# Editing an antibody Fv against a Slackia 4Fe-4S binding protein

Our target was the 4Fe-4S binding protein from Slackia: MKTRRYAINAAACRGCGACAKACPRKAIKIDMGNAQINYDLCDTCGSCAAACKLRAISLKHGIWLN

We began with this antibody Fv, numbered sequentially along each chain: VH: EVQLVQSGAEVKKPGSSVKVSCKASGGSFRNIPISWVRQAPGQGLEWMGGILPVLGATNYAQKFQGRVTITADESTSTAYMELSSLRSEDTAVYYCARPRSEHNPSIIWGQGTLVTVSS VL: NFMLTQPHSVSESPGKTVTISCTRSSGDIENYYVYWYQQRPGSAPTTVIYRDNKRPSGVPDRFSGSIDSSSNSASLTISGLKTEDEADYYCQSSDDGPFSRVFGGGTKLTVL

Backbone model:
Amino acid sequence: MKTRRYAINAAACRGCGACAKACPRKAIKIDMGNAQINYDLCDTCGSCAAACKLRAISLKHGIWLN
Amino acid sequence: EVQLVQSGAEVKKPGSSVKVSCKASGGSFRNIPISWVRQAPGQGLEWMGGILPVLGATNYAQKFQGRVTITADESTSTAYMELSSLRSEDTAVYYCARPRSEHNPSIIWGQGTLVTVSS
Amino acid sequence: NFMLTQPHSVSESPGKTVTISCTRSSGDIENYYVYWYQQRPGSAPTTVIYRDNKRPSGVPDRFSGSIDSSSNSASLTISGLKTEDEADYYCQSSDDGPFSRVFGGGTKLTVL
């Protein structure tokens, strides 16, 4: 159970791949020009948000079971 | 279960335009990107472009830039692809394709629309 | 821009295993999801593998997908080959642009 996770705003994402390259867990892949996070691999480090020049990735609060 | 139903076959003359429709029924529409892909006789699949309906945002393959226009109508859950300045090499089956839903990324395909361009 | 290269054709006997390769010419394939489509003559494509290695409902488990980062390639493996598997198979990945799809050239599978 997680109370925070990073999420990608599909409307803002341009599929540049910077987040995928930056992810140390290799949790992010590009799917039809949009980034997608595999939450089974993600450790919530935030490297993806830091790499995204379009600010399409933000931390969200909630309850997540994966 | 969402299905993609396309408009019927068309026969066109060189230099004209064609507009193919793709109606999504039984599922959501506005937040799901739709692609257009064509296949000439005996040839492979070729991506033409796509649209995200809620934004009207498009991206086109460079080969078709300037000749293709992709639109979407949320009120009818229908996407359209219009190809202008038709040539004989545009003879192909035209498909629409998209993820099954926002949560199921498996791709579903329309039945295809044959466009024949002949003099 | 990049290409996905597939063999033009493969053939194998019923009951055997076949593997169809899909090699990406530039950019690391591990950063982009790969899909596999089956197309029988006269029909629209259908998805047999999505997101590298997942099967849609109704696709038998003898279909599997894999990624090999060292060769920058994806593979579709069909075990227990049946005559109904005779079809064209296309891999697909994406470029950096929105909604982009790049298809491999297709592989004709013959089951003899």

Nothing here was measured; every structure and outcome was a prediction.

## 1. Light N31K and Y33F

The starting design, our first reference, had no reliable pose, so we could assign no contacts to light Asn31 or Tyr33 in CDR-L1. After N31K and Y33F, the predicted interface was less stable. This variant had no dependable pose either, leaving the reason open.

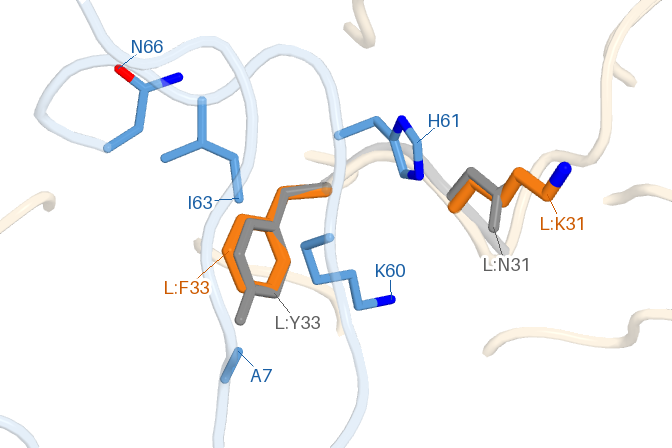
Light N31K and Y33F, with the old binder laid onto the new pose: old side chains gray, new ones orange, and target Ala7, Lys60, His61, Ile63 and Asn66 blue. Throughout, dashed lines are the polar contacts of just the one model drawn; the text follows the consensus of the predictions, so the two can differ.

## 2. Light S94H and P98D

Over in CDR-L3, light Ser94 and Pro98, their partners unknown, became histidine and aspartate. As a result, predicted affinity decreased. The pose remained too uncertain to explain why.

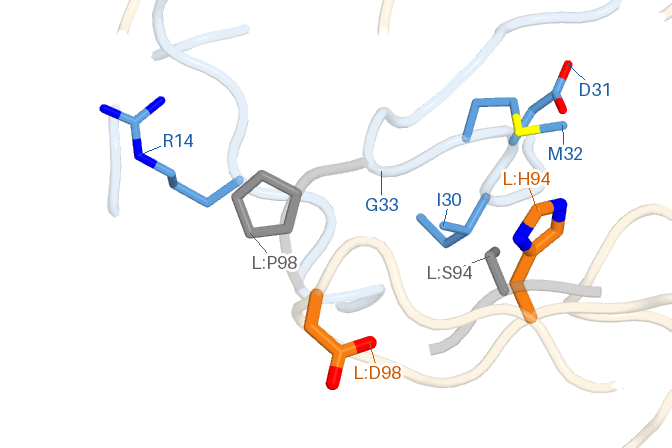
Light S94H and P98D with target Arg14 and Ile30 through Gly33.

## 3. Light N31E

Here an acidic glutamate replaced light Asn31, which had no established contacts. Binding-wise, the variant was predicted to be impaired. No trustworthy pose showed us what the charge faced.

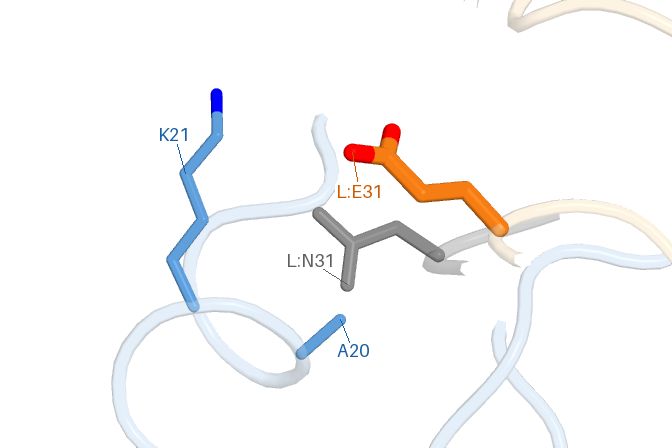
Light N31E with target Ala20 and Lys21.

## 4. Light P98W

Light Pro98, also without known partners, became a bulky tryptophan. For modelled binding, P98W was detrimental. Replacing proline can loosen a loop, but we had no reliable structure against which to check that.

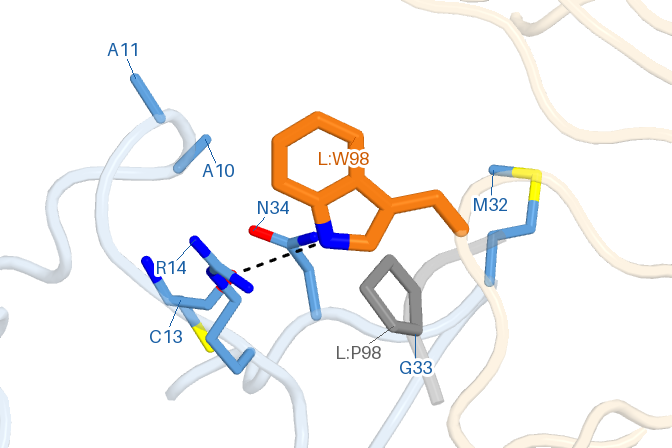
Light P98W with target residues including Cys13, Arg14 and Met32.

## 5. Light N31S and P98M

The same two unplaced residues then changed together, light Asn31 to serine and Pro98 to methionine. If these edits were made, the prediction said, binding would probably be compromised. Again, no settled pose offered a reason.

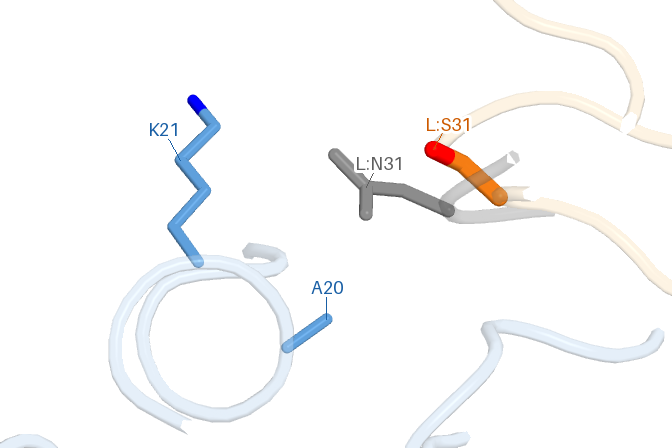
Light N31S with target Ala20 and Lys21.

## 6. Light N31Y

Next, light Asn31, still without assigned contacts, became tyrosine. N31Y left the binder's predicted hold tighter, and this variant became the reference.

Now we had a pose to read. Light Tyr31 lay against Ala20 and Lys21 in a target helix, while its backbone hydrogen-bonded to that of Ile30 in a target strand. The ring plausibly covered alanine's methyl group and lysine's hydrocarbon stem, helping to seat the loop.

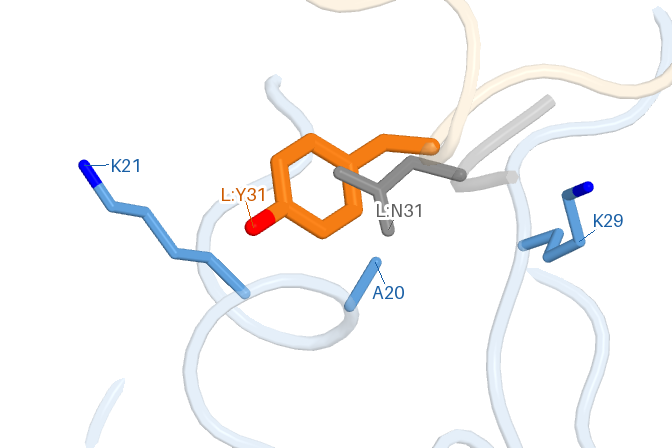
Light N31Y with target Ala20, Lys21 and Lys29.

## 7. Light E30A and R101H

Light Glu30 had a backbone hydrogen bond to target Lys29, and light Arg101 rested on target Met32. After E30A and R101H, the computed interface was less stable.

Light Ala30 only grazed Lys29, although light His101 still met Met32. Despite gains such as a salt bridge from light Asp96 to target Lys21, light Gly97 and Phe99 lost their backbone bonds to target Arg14 and Met32, respectively. Those losses may have outweighed the gains.

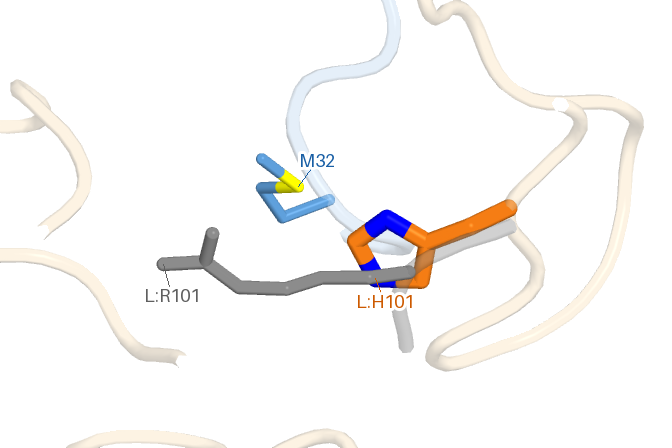
Light R101H with target Met32.

## 8. Light Y33F and Y35H

Light Tyr33 lay against target Lys29 and Asp31, sharing a backbone bond with Ile30. Light Tyr35 hydrogen-bonded to Asp31 and pressed against it and Met32. With Y33F and Y35H, predicted affinity roughly held, and the reference stayed.

Light Phe33 kept its contacts and added target Gln36, suggesting that the hydroxyl was dispensable. Light His35 kept the hydrogen bond but not the packing, and heavy Ile107 left Met32. Perhaps these changes balanced out.

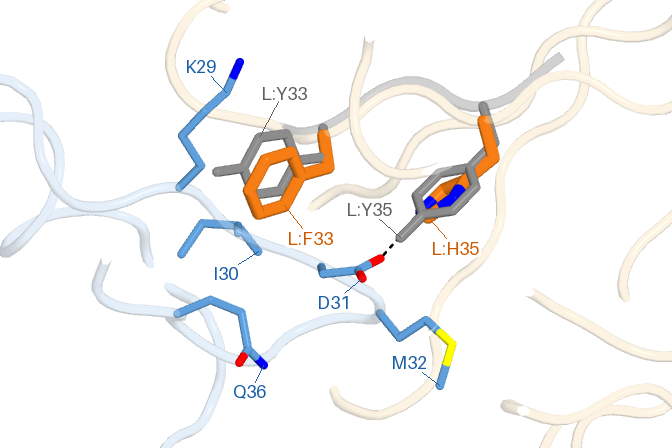
Light Y33F and Y35H with target Lys29 through Met32 and Gln36.

## 9. Light D95Q and S100F

Light Asp95 just brushed target Gly33, while light Ser100 shared a backbone hydrogen bond with target Met32. In modelled binding, the D95Q and S100F variant was impaired.

Light Gln95 scarcely reached target Ile30, and light Phe100 found no lasting partner. The backbone bonds of light Gly97 and Phe99 vanished too. Salt bridges formed elsewhere, but the larger side chains may have displaced CDR-L3.

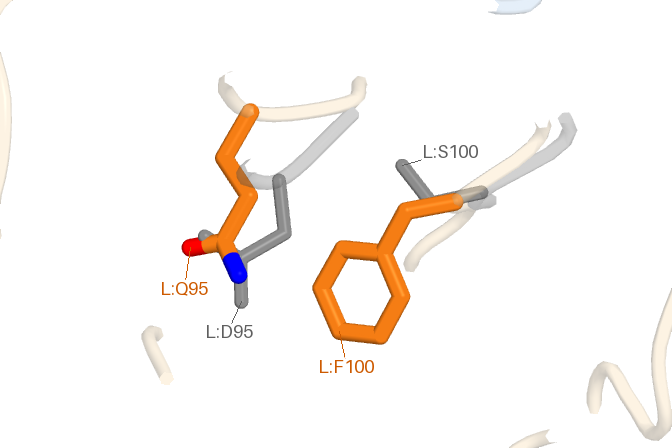
Light D95Q and S100F, with the old binder laid onto the new pose and no target residue near enough to draw.

## 10. Light S100L

What about changing only light Ser100, that backbone partner of target Met32, to leucine? For binding, S100L was predicted to be detrimental.

Light Leu100 made no consistent contact, and light Gly97 and Phe99 again lost their backbone bonds. Notice that one side-chain edit was enough to undo main-chain pairing, probably by altering the loop's shape.

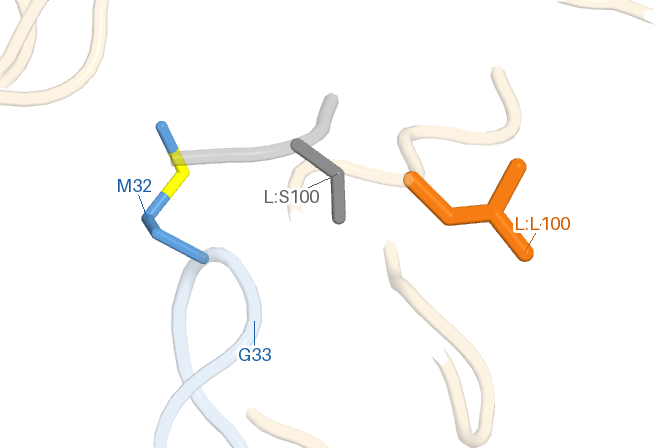
Light S100L with target Met32 and Gly33.

## 11. Heavy I107M and light E30D

Heavy Ile107 in CDR-H3 touched target Met32, and light Glu30 had its backbone bond to target Lys29. If I107M and E30D were made, binding would be expected to suffer.

Heavy Met107 kept the packing. Light Asp30 traded its bond for a salt bridge with target Lys26, and light Gly97 lost its bond to target Arg14. That exchange may have been unfavorable, though neither edit was tested alone.

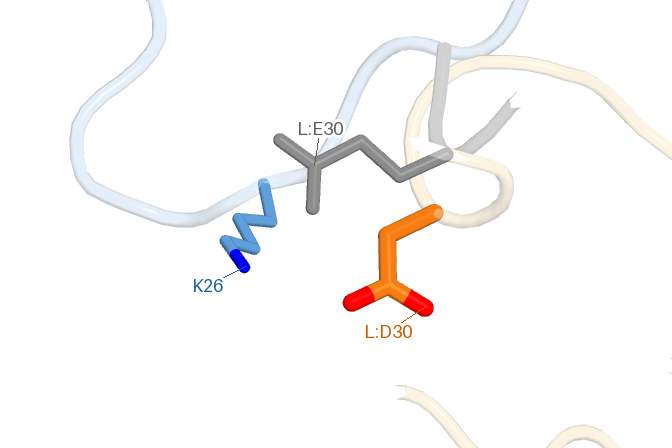
Light E30D with target Lys26.

## 12. Light Y31D and Y33Q

Light Tyr31 covered target Ala20 and Lys21, light Tyr33 covered target Lys29 and Asp31, and both bonded to the Ile30 backbone. Y31D and Y33Q left the predicted hold far looser than the reference's. No reliable pose remained, plausibly because smaller polar side chains could not replace both aromatic surfaces.

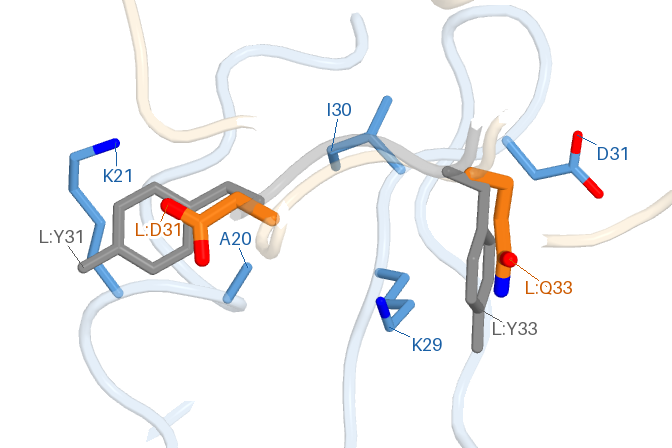
Light Y31D and Y33Q with target Ala20, Lys21 and Lys29 through Asp31.

## 13. Light Y31F and S94H

Here light Tyr31, on the target helix, became phenylalanine, and light Ser94, against target Met32, became histidine. The modelled interface afterward was far less stable, and the pose became uncertain. The missing hydroxyl might have mattered, or histidine might have crowded CDR-L3; we could not separate the two.

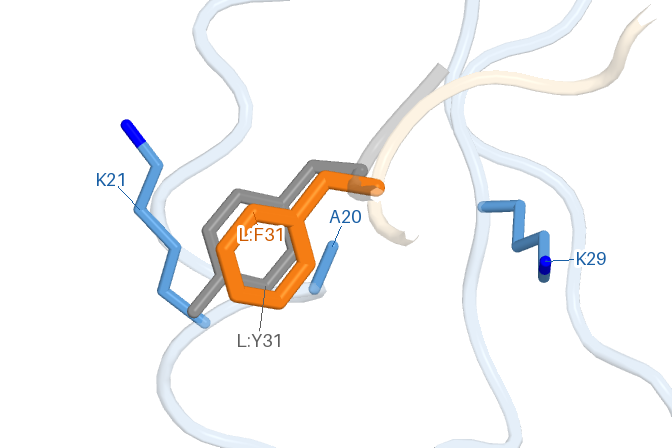
Light Y31F with target Ala20, Lys21 and Lys29.

## 14. Light Y33A and S94L

Light Tyr33, lying along target Lys29 through Asp31, shrank to alanine, while light Ser94, beside target Met32, grew to leucine. As a result, computed affinity decreased. With no dependable pose, lost ring packing and added crowding were only possible explanations.

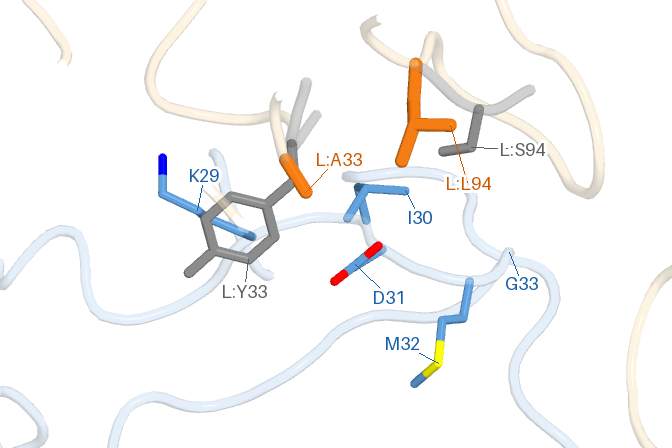
Light Y33A and S94L with target Lys29 through Gly33.

## 15. Light F99L and S100Q

Light Phe99 and Ser100 each paired, backbone to backbone, with target Met32. Binding-wise, the F99L and S100Q variant was predicted to be impaired.

Light Leu99 merely skimmed target Met32 and Gly33, light Gln100 had no stable contact, and light Gly97 lost its bond to target Arg14. Once more, a new salt bridge, from light Glu30 to target Lys26, apparently failed to compensate.

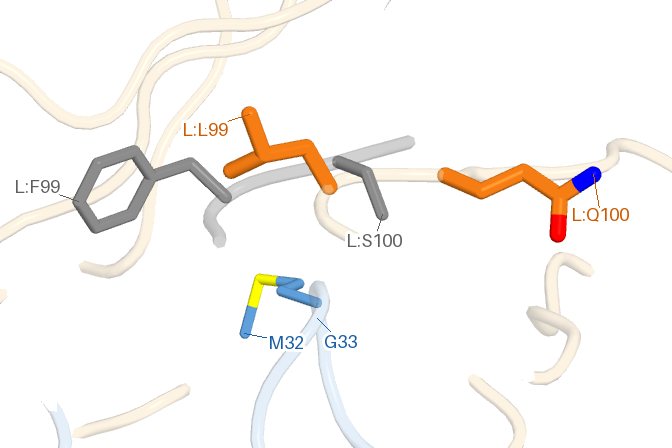
Light F99L and S100Q with target Met32 and Gly33.

## 16. Heavy H103R and light D95G

Heavy His103 in CDR-H3 had no persistent target contact, and light Asp95 only brushed target Gly33. For predicted binding, H103R with D95G was strongly beneficial, and this variant became the reference.

The contacts did not explain it. Heavy Arg103 found no steady partner, light Gly95 still grazed Gly33, and heavy Ile107 and light Ser94 lost their packing against target Met32. Glycine might have relaxed CDR-L3, or the more positive charge might have helped, but neither edit could take the credit alone.

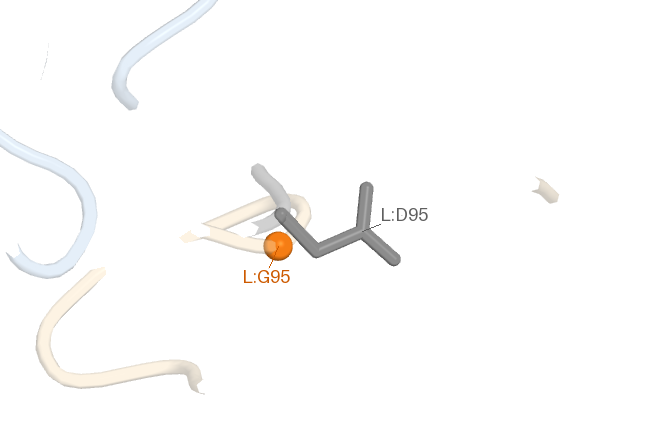
Light D95G, with no target residue near enough to draw.

## 17. Light Y31D and Y32W

Light Tyr31 sat on target Ala20 and Lys21, while light Tyr32 touched target Ile30 and hydrogen-bonded to the backbone of target Cys16. If Y31D and Y32W were made, binding would be expected to weaken.

Light Asp31 kept Ala20 and its backbone bond to Ile30, and formed a salt bridge with Lys21. Light Trp32 spread over target Gly15, Cys16, Gly17 and Ile30 but lost the hydrogen bond. The new contacts perhaps could not repay the loss of that bond and of the ring at light 31.

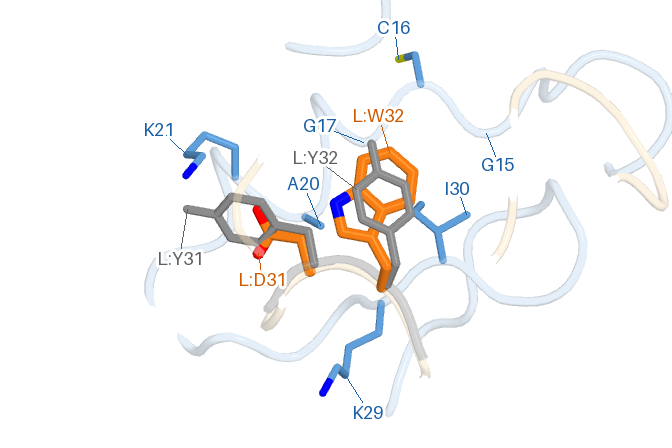
Light Y31D and Y32W with target residues including Cys16, Ala20, Lys21 and Ile30.

## What this target wanted

The best design carried light N31Y, light D95G and heavy H103R: VH: EVQLVQSGAEVKKPGSSVKVSCKASGGSFRNIPISWVRQAPGQGLEWMGGILPVLGATNYAQKFQGRVTITADESTSTAYMELSSLRSEDTAVYYCARPRSERNPSIIWGQGTLVTVSS VL: NFMLTQPHSVSESPGKTVTISCTRSSGDIEYYYVYWYQQRPGSAPTTVIYRDNKRPSGVPDRFSGSIDSSSNSASLTISGLKTEDEADYYCQSSGDGPFSRVFGGGTKLTVL

Its predicted binding was far better than the starting design's, with moderate confidence in the interface.

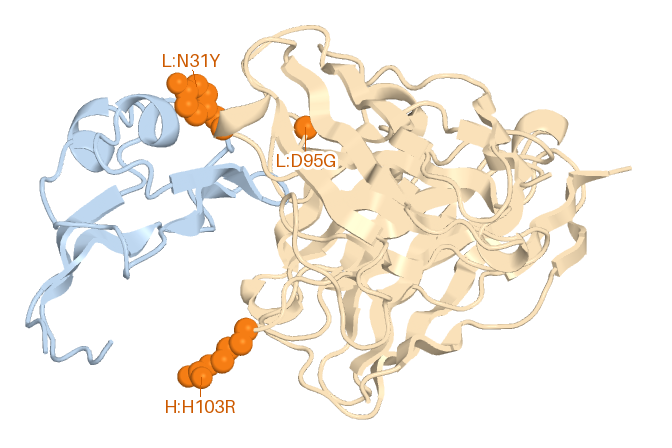
The final complex, target pale blue and binder pale orange, with side chains changed from the start as orange spheres.

So what should you take away? The predictions favored a mostly light-chain interface built on CDR-L1 tyrosines. Light Tyr31, the only edit shown to help by itself, covered target Ala20 and Lys21, and light Tyr32 linked target Cys16 and Ile30. An aromatic ring appeared sufficient at light 33, as did a hydrogen-bonding ring at light 35. In CDR-L2, light Arg51 and Asp52 supplied opposite charges to target Asp31 and Lys29.

They also favored a CDR-L3 that kept the backbones of light Gly97 and Phe99 paired with target Arg14 and Met32, while light Arg101 and heavy Pro99 lay against that methionine. The best design had small residues at light 94, 95 and 100, along with arginine at heavy 103.

The predictions argued against enlarging those small residues, stripping rings from CDR-L1, or trading backbone hydrogen bonds for salt bridges, although most of that evidence came from paired edits.